Researcher: How does a small binder grip a site that combines an exposed strand edge, greasy side chains and a rim of positive charge? The target is UPF0102 protein G01um101430_65, from bacteria.

Target sequence: MQGKQLGSFGEKIAENFLKKRGYKILDRNYYSKFAAGPLRGEVDIVAKRDNVISFIEVKTLLSQEAFLPEDKVDWKKQRKLVRTAESWLMKNRIPLESPWQIDVVAIITDFSRKSAKIRHFKNAIC

Starting minibinder: QSLEEILEKLVKESEEEEEEEEEDGEDYYTMPLAVFIYFMYKYNPDDEEMKKLIMKMLKKLLSIQ

Backbone model:
Amino acid sequence: MQGKQLGSFGEKIAENFLKKRGYKILDRNYYSKFAAGPLRGEVDIVAKRDNVISFIEVKTLLSQEAFLPEDKVDWKKQRKLVRTAESWLMKNRIPLESPWQIDVVAIITDFSRKSAKIRHFKNAIC
Amino acid sequence: QSLEEILEKLVKESEEEEEEEEEDGEDYYTMPLAVFIYFMYKYNPDDEEMKKLIMKMLKKLLSIQ
Repeated sequence: MQGKQLGSFGEKIAENFLKKRGYKILDRNYYSKFAAGPLRGEVDIVAKRDNVISFIEVKTLLSQEAFLPEDKVDWKKQRKLVRTAESWLMKNRIPLESPWQIDVVAIITDFSRKSAKIRHFKNAIC
Repeated sequence: QSLEEILEKLVKESEEEEEEEEEDGEDYYTMPLAVFIYFMYKYNPDDEEMKKLIMKMLKKLLSIQ
């Protein structure tokens, strides 16, 4: 429950971050029509800058954990993101050979520093 | 005092510090935690679950001073 509202809030924060950096928002909360059950994935934000389309997953972390996401490999999640991105490109009649990438935008709170940091990890999934 | 008034006060206090602490770069942006919590409230003003989360974060923020 809290995850849904927090996720939606995090997506708004990420969107504003991207817009200030010249990204044009093309879509939000896209789900592939071609998958059901465990194969169904979602892309939180689709954005474009410099003729590159970025498919963005937003993560909101409300704790000061020093844990970095790259310490764990989730091939299933990565595969879903790639297939969902390809689905979006096909739906919009954009060739799969066009420049596109999958990014992560992480929003991390740090109570000791009394700050919240947004970090943009470009091309985070090869 | 209302939650909104508490948050507005904390934001004003943090803005006095933000001048020297805010960082903005191509791949990152840093804001005061009070500002972040204020936006949590403003985007979800009538969500009771979000209010509980906001109160928890505020208690933690205020306890480290």

Modeller: The binder pairs a strand with that edge and lays two helices across the hydrophobic surface. Every structure and binding effect here is computed, and none is measured.

Researcher: The first step is E26->D, L33->A and F36->M. Binder E26 pairs with target R49 and K122, L33 lies against T109 and F111, and F36 touches F9, L62, I107, T109 and A116. Would this variant be preferred?

Modeller: No, the starting design is predicted to bind far better. D26 keeps the salt bridges, but A33 loses target T109 and F111, and M36 retains only T109 and A116. Thinner packing probably explains it.

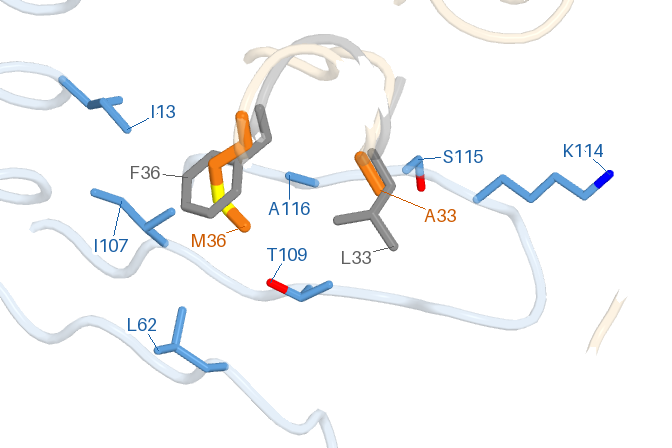
Binder F36->M and L33->A near target I107, T109 and A116, with old side chains gray, new ones orange and target residues blue. Dashes in these pictures mark polar contacts in a single prediction; the text counts only contacts that most of the models share.

Researcher: Can D24->S, K60->R and L61->I out-bind the incumbent, our best design so far? D24 pairs with target R21, K60 touches F111, and L61 touches F111 and K114.

Modeller: No, they tie in prediction, so the incumbent stays. S24 hydrogen-bonds to target R21, and R60 and I61 still reach F111, apparently adequate substitutes.

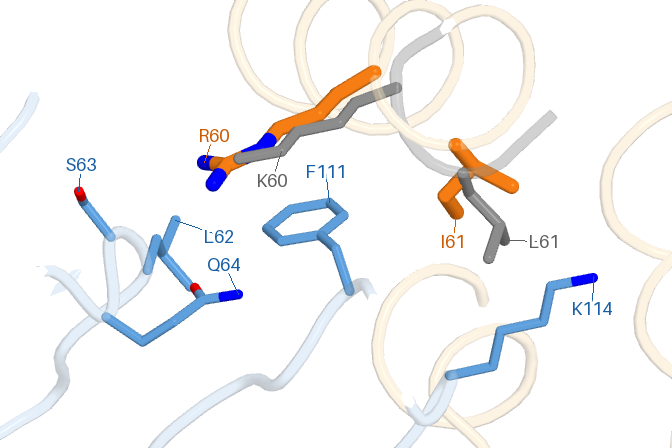
K60->R and L61->I near target F111 and K114.

Researcher: Is binding preserved, improved or reduced after D27->R, Y28->R, F36->L and Q65->N? D27 pairs with target K122, Y28 bonds to R21, F36 fills its hydrophobic pocket, and Q65 grazes K114.

Modeller: Sharply reduced, by prediction. R27 forfeits the salt bridge, R28 sits near the like-charged target R119, and L36 loses L62, I107 and T109. Repulsion and poorer filling could both contribute.

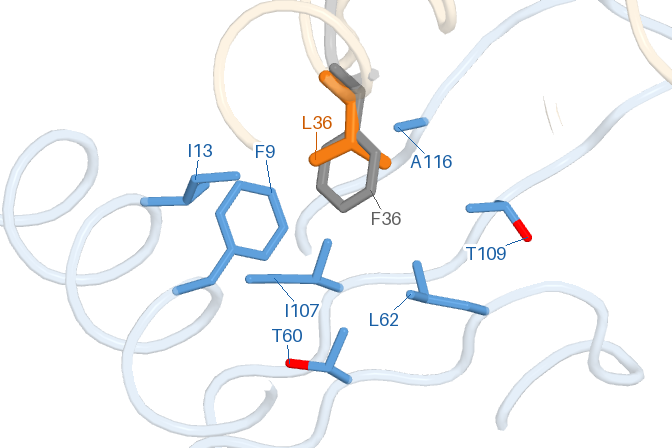
F36->L near target F9, I13 and A116.

Researcher: Are E26->Q, L33->M and M40->W expected to increase affinity? E26 has its salt bridges, L33 lies along target K114 and S115, and M40 touches F9.

Modeller: No, a decrease is expected. M33 adds target D110 and W40 adds L6 and L62, but binder F36 and L53 lose L62. Displaced packing, or neutral Q26's missing salt bridges, may outweigh the additions.

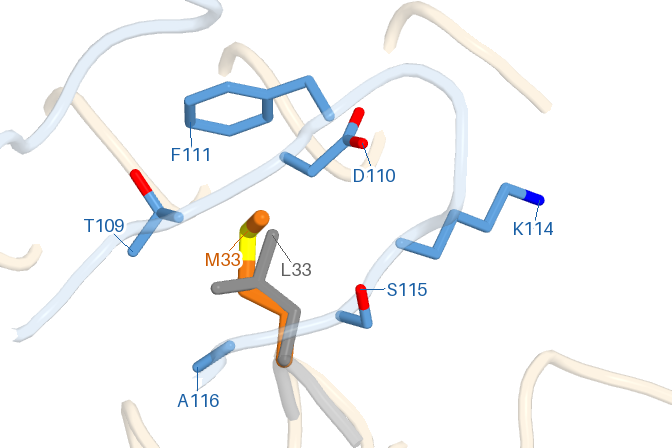
L33->M near target T109, D110 and F111.

Researcher: Would E26->W, Y29->W, Y43->I and K60->W be preferred? Besides E26's bridges, Y29 touches target F17 and I118, Y43 touches F9 and K12, and K60 touches F111.

Modeller: No, the incumbent is modelled as far stronger. W26 trades its bridges for packing on target R119 and F121, and the neighbouring binder loop rearranges. The other three keep their partners, so the cause is unclear.

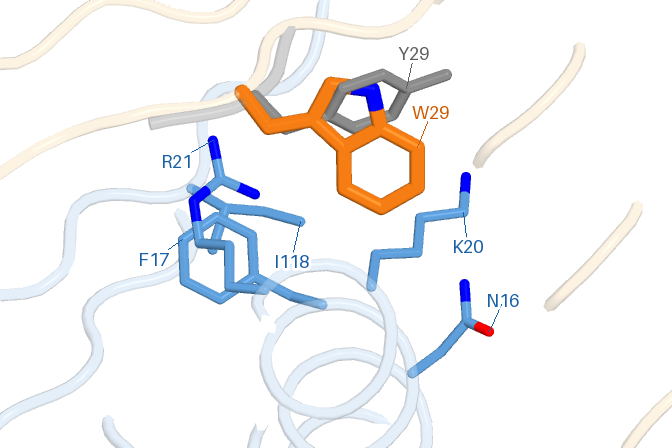
Y29->W near target F17, K20 and I118.

Researcher: Can M31->Q, F36->M and L61->I out-bind the incumbent? M31 bonds to target A116 through the backbone, F36 occupies the pocket, and L61 touches F111 and K114.

Modeller: No, they fall far short in prediction. Q31 keeps the backbone bond, while M36 loses target L62 and I107. Since I61 appeared in a tie, suspicion falls on polar Q31 and the missing ring.

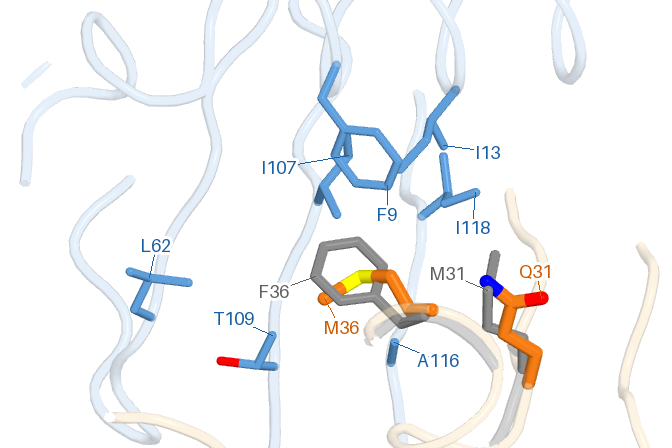
F36->M and M31->Q near target I107, A116 and I118.

Researcher: What happens to binding with L33->W, F36->M, F39->V and L61->F? L33 and L61 share target F111, while F36 and F39 share F9.

Modeller: Predicted binding drops steeply, and no reliable complex emerges. W33 might crowd its site while M36 and V39 underfill theirs, but that is conjecture.

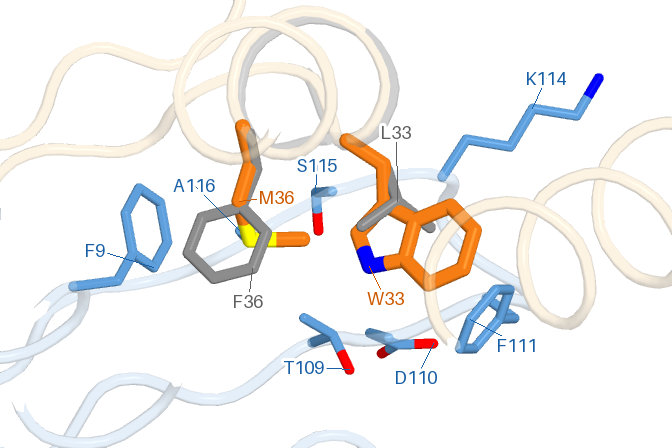
L33->W and F36->M overlaid on the earlier pose, near target F9, T109 and F111.

Researcher: Should M31->F, L61->Y and I64->V raise affinity? M31 has its backbone bond to target A116, and L61 and I64 both touch F111 and K114.

Modeller: Yes, an increase is expected, making this the incumbent. F31 adds packing on target A116 and I118, while Y61 and V64 gain hydrogen bonds to K114 involving backbone atoms. Covering the paired strands and securing the target loop may both help.

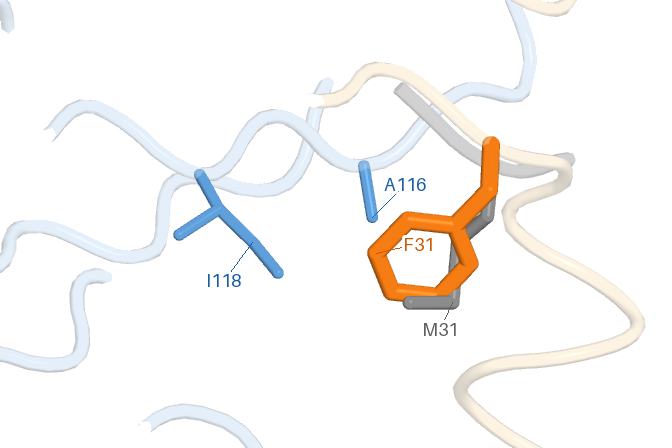
M31->F near target A116 and I118.

Researcher: Would E18->D, F36->Y and L53->H be preferred? E18 has no lasting contact, F36 sits in the pocket, and L53 touches target L6 and L62.

Modeller: No, neither design is predicted to bind better, so the incumbent stands. Y36 and H53 both lose target L62, but Y36 keeps F9, I107, T109 and A116, suggesting that the pocket accepts a similar ring.

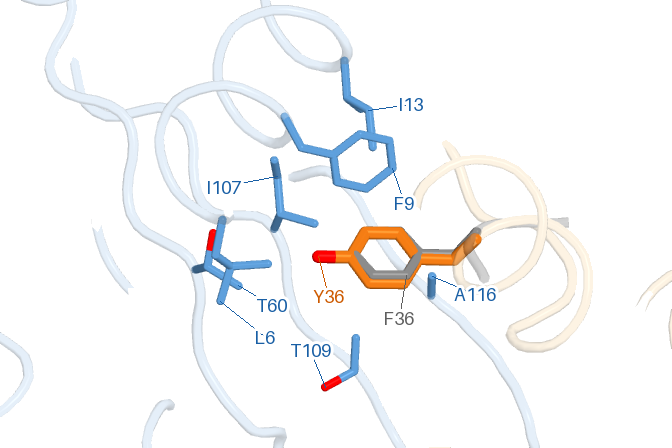
F36->Y near target F9, I107, T109 and A116.

Researcher: Can L33->P, L53->Y and M57->L out-bind it? L33 bonds backbone to backbone with target K114, and L53 and M57 touch L62.

Modeller: No, they fall well short computationally, with no trustworthy placement. Proline lacks an amide hydrogen, so it may break that backbone bond.

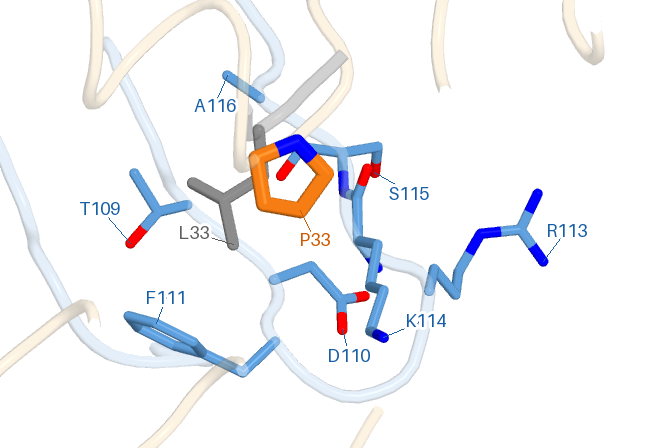
L33->P overlaid on the earlier pose, near target F111 and K114.

Researcher: Does binding hold, rise or fall with D24->Y, G25->W and P32->V? D24 and G25 engage target R21, and P32 skims K114, S115 and A116.

Modeller: It falls heavily in prediction, and the docking is uncertain. Bulky rings in the loop and the loss of proline could distort the binder, though no contacts are available to check.

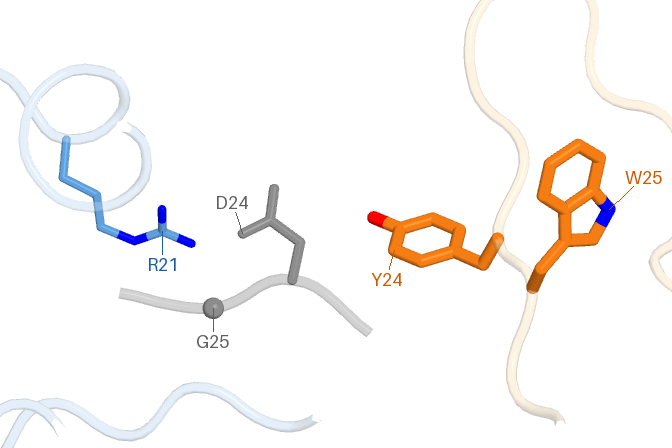
D24->Y and G25->W overlaid on the earlier pose, near target R21.

Researcher: Is more affinity expected from D24->S, L53->Q and Y61->T? D24 pairs with target R21, L53 touches L6 and L62, and Y61 holds F111 and K114.

Modeller: No, a large decrease is expected. Q53 makes no stable contact, T61 merely brushes target K114, and binder V64 loses its hydrogen bond. S24 was tolerated earlier, so lost helix packing seems likelier.

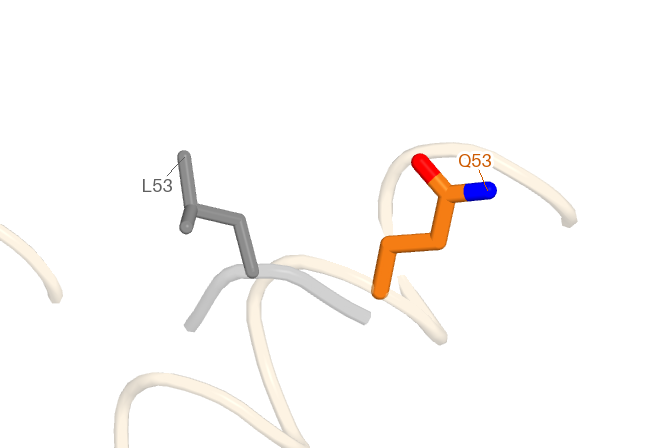
L53->Q with the old binder overlaid on the new pose, and no target residue close enough to draw.

Researcher: Would E16->V, G25->N, D27->V and Y43->F be preferred? E16 lacks a steady partner, G25 bonds to target R21, D27 pairs with K122, and Y43 touches F9 and K12.

Modeller: Yes, this is predicted to bind better and becomes the incumbent. V27 packs on target F17 and R21, and N25 bonds backbone to backbone with K122. Binder E20 and E22 take up salt bridges to R21, E22 also reaching K122, as E26 shifts to R119. Longer strand pairing with added hydrophobic cover is a plausible reason.

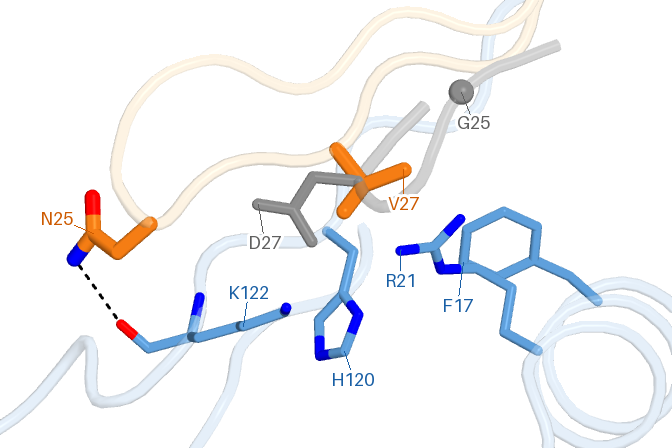
D27->V and G25->N near target F17, R21, H120 and K122.

Researcher: Can E26->N, F36->K and E49->D beat that? E26 touches target R119 and F121, F36 fills the pocket, and E49 grazes Q2.

Modeller: No, they are predicted to trail badly, without a dependable pose. Burying lysine's charge among hydrophobic side chains is probably costly.

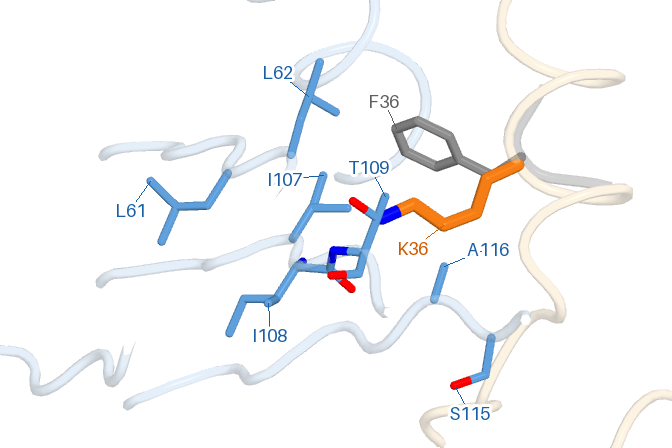
F36->K overlaid on the earlier pose, near target L62, I107 and A116.

Researcher: How does binding respond to E20->S, F31->Q and L53->M? E20 pairs with target R21, F31 covers A116 and I118, and L53 touches L6 and L62.

Modeller: Modelled binding is greatly reduced. S20 loses the bridge, Q31 keeps only its backbone bond, and M53 moves to target Q2. Any of these losses could matter.

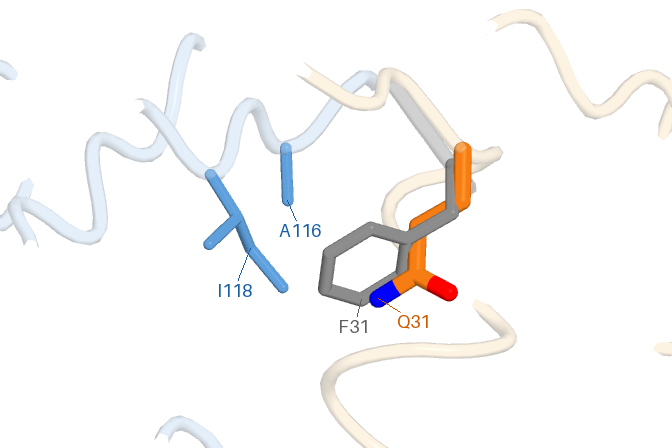
F31->Q near target A116 and I118.

Researcher: Are Y29->F, F36->K and E49->P expected to increase affinity? Y29 touches target F17 and I118, F36 holds the pocket, and E49 is at the fringe near Q2.

Modeller: No, a large decrease is expected, with no convincing arrangement. Buried lysine is again suspect, although proline could also disturb the binder helix.

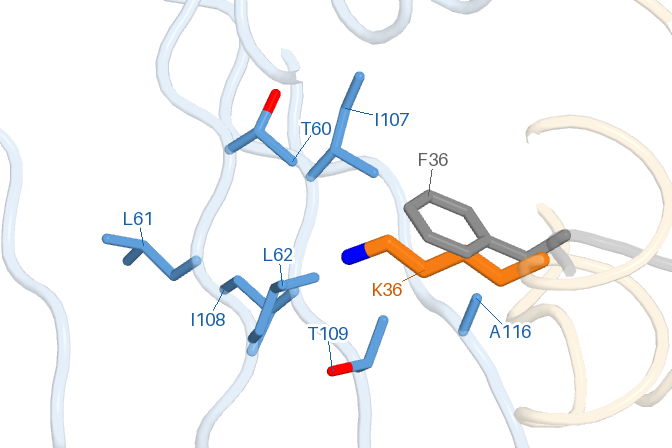
F36->K overlaid on the earlier pose, near target T60, L62 and I107.

Researcher: Would Y28->T, F39->L and F43->Y be preferred? Y28 rests on target R119, F39 on F9, and F43 on F9 and K12.

Modeller: Yes, this is predicted to bind better and takes over. T28 adds target K117, L39 adds I13, and Y43 hydrogen-bonds to N16. Threonine's liking for strands and a closer helix fit may both contribute.

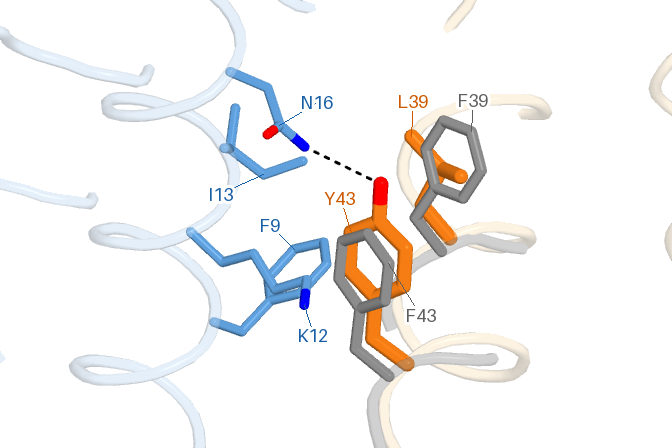
F43->Y and F39->L near target F9, K12, I13 and N16.

Researcher: Which design is best overall, and what does this target want?

Modeller: That last variant, with a confidently modelled interface and far better predicted binding than the start: QSLEEILEKLVKESEVEEEEEEEDNEVTYTFPLAVFIYLMYKYNPDDEEMKKLIMKMLKKYLSVQ

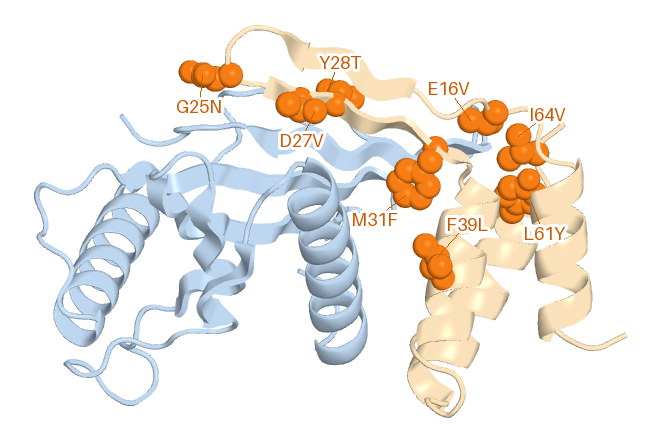
The final complex, with the target pale blue, the binder pale orange and side chains that differ from the start as orange spheres.

Modeller: The predictions favor backbone pairing from binder positions 25, 27, 29, 31 and 33 along the target strand from K122 to K114, covered by hydrophobic side chains such as V27, Y29, F31 and L33. Binder position 36 suits phenylalanine or tyrosine. L39 and Y43 fit the target helix around F9, L53 and M57 cover target L62, and Y61 and V64 hold target F111 and K114. Binder acids at 20, 22 and 26 meet the positive rim.

They disfavor nonaromatic residues at binder position 36, replacing L33, glutamine at 31, small polar residues at 61, and positive charge near target R119. Because edits always came in groups, each preference remains an inference.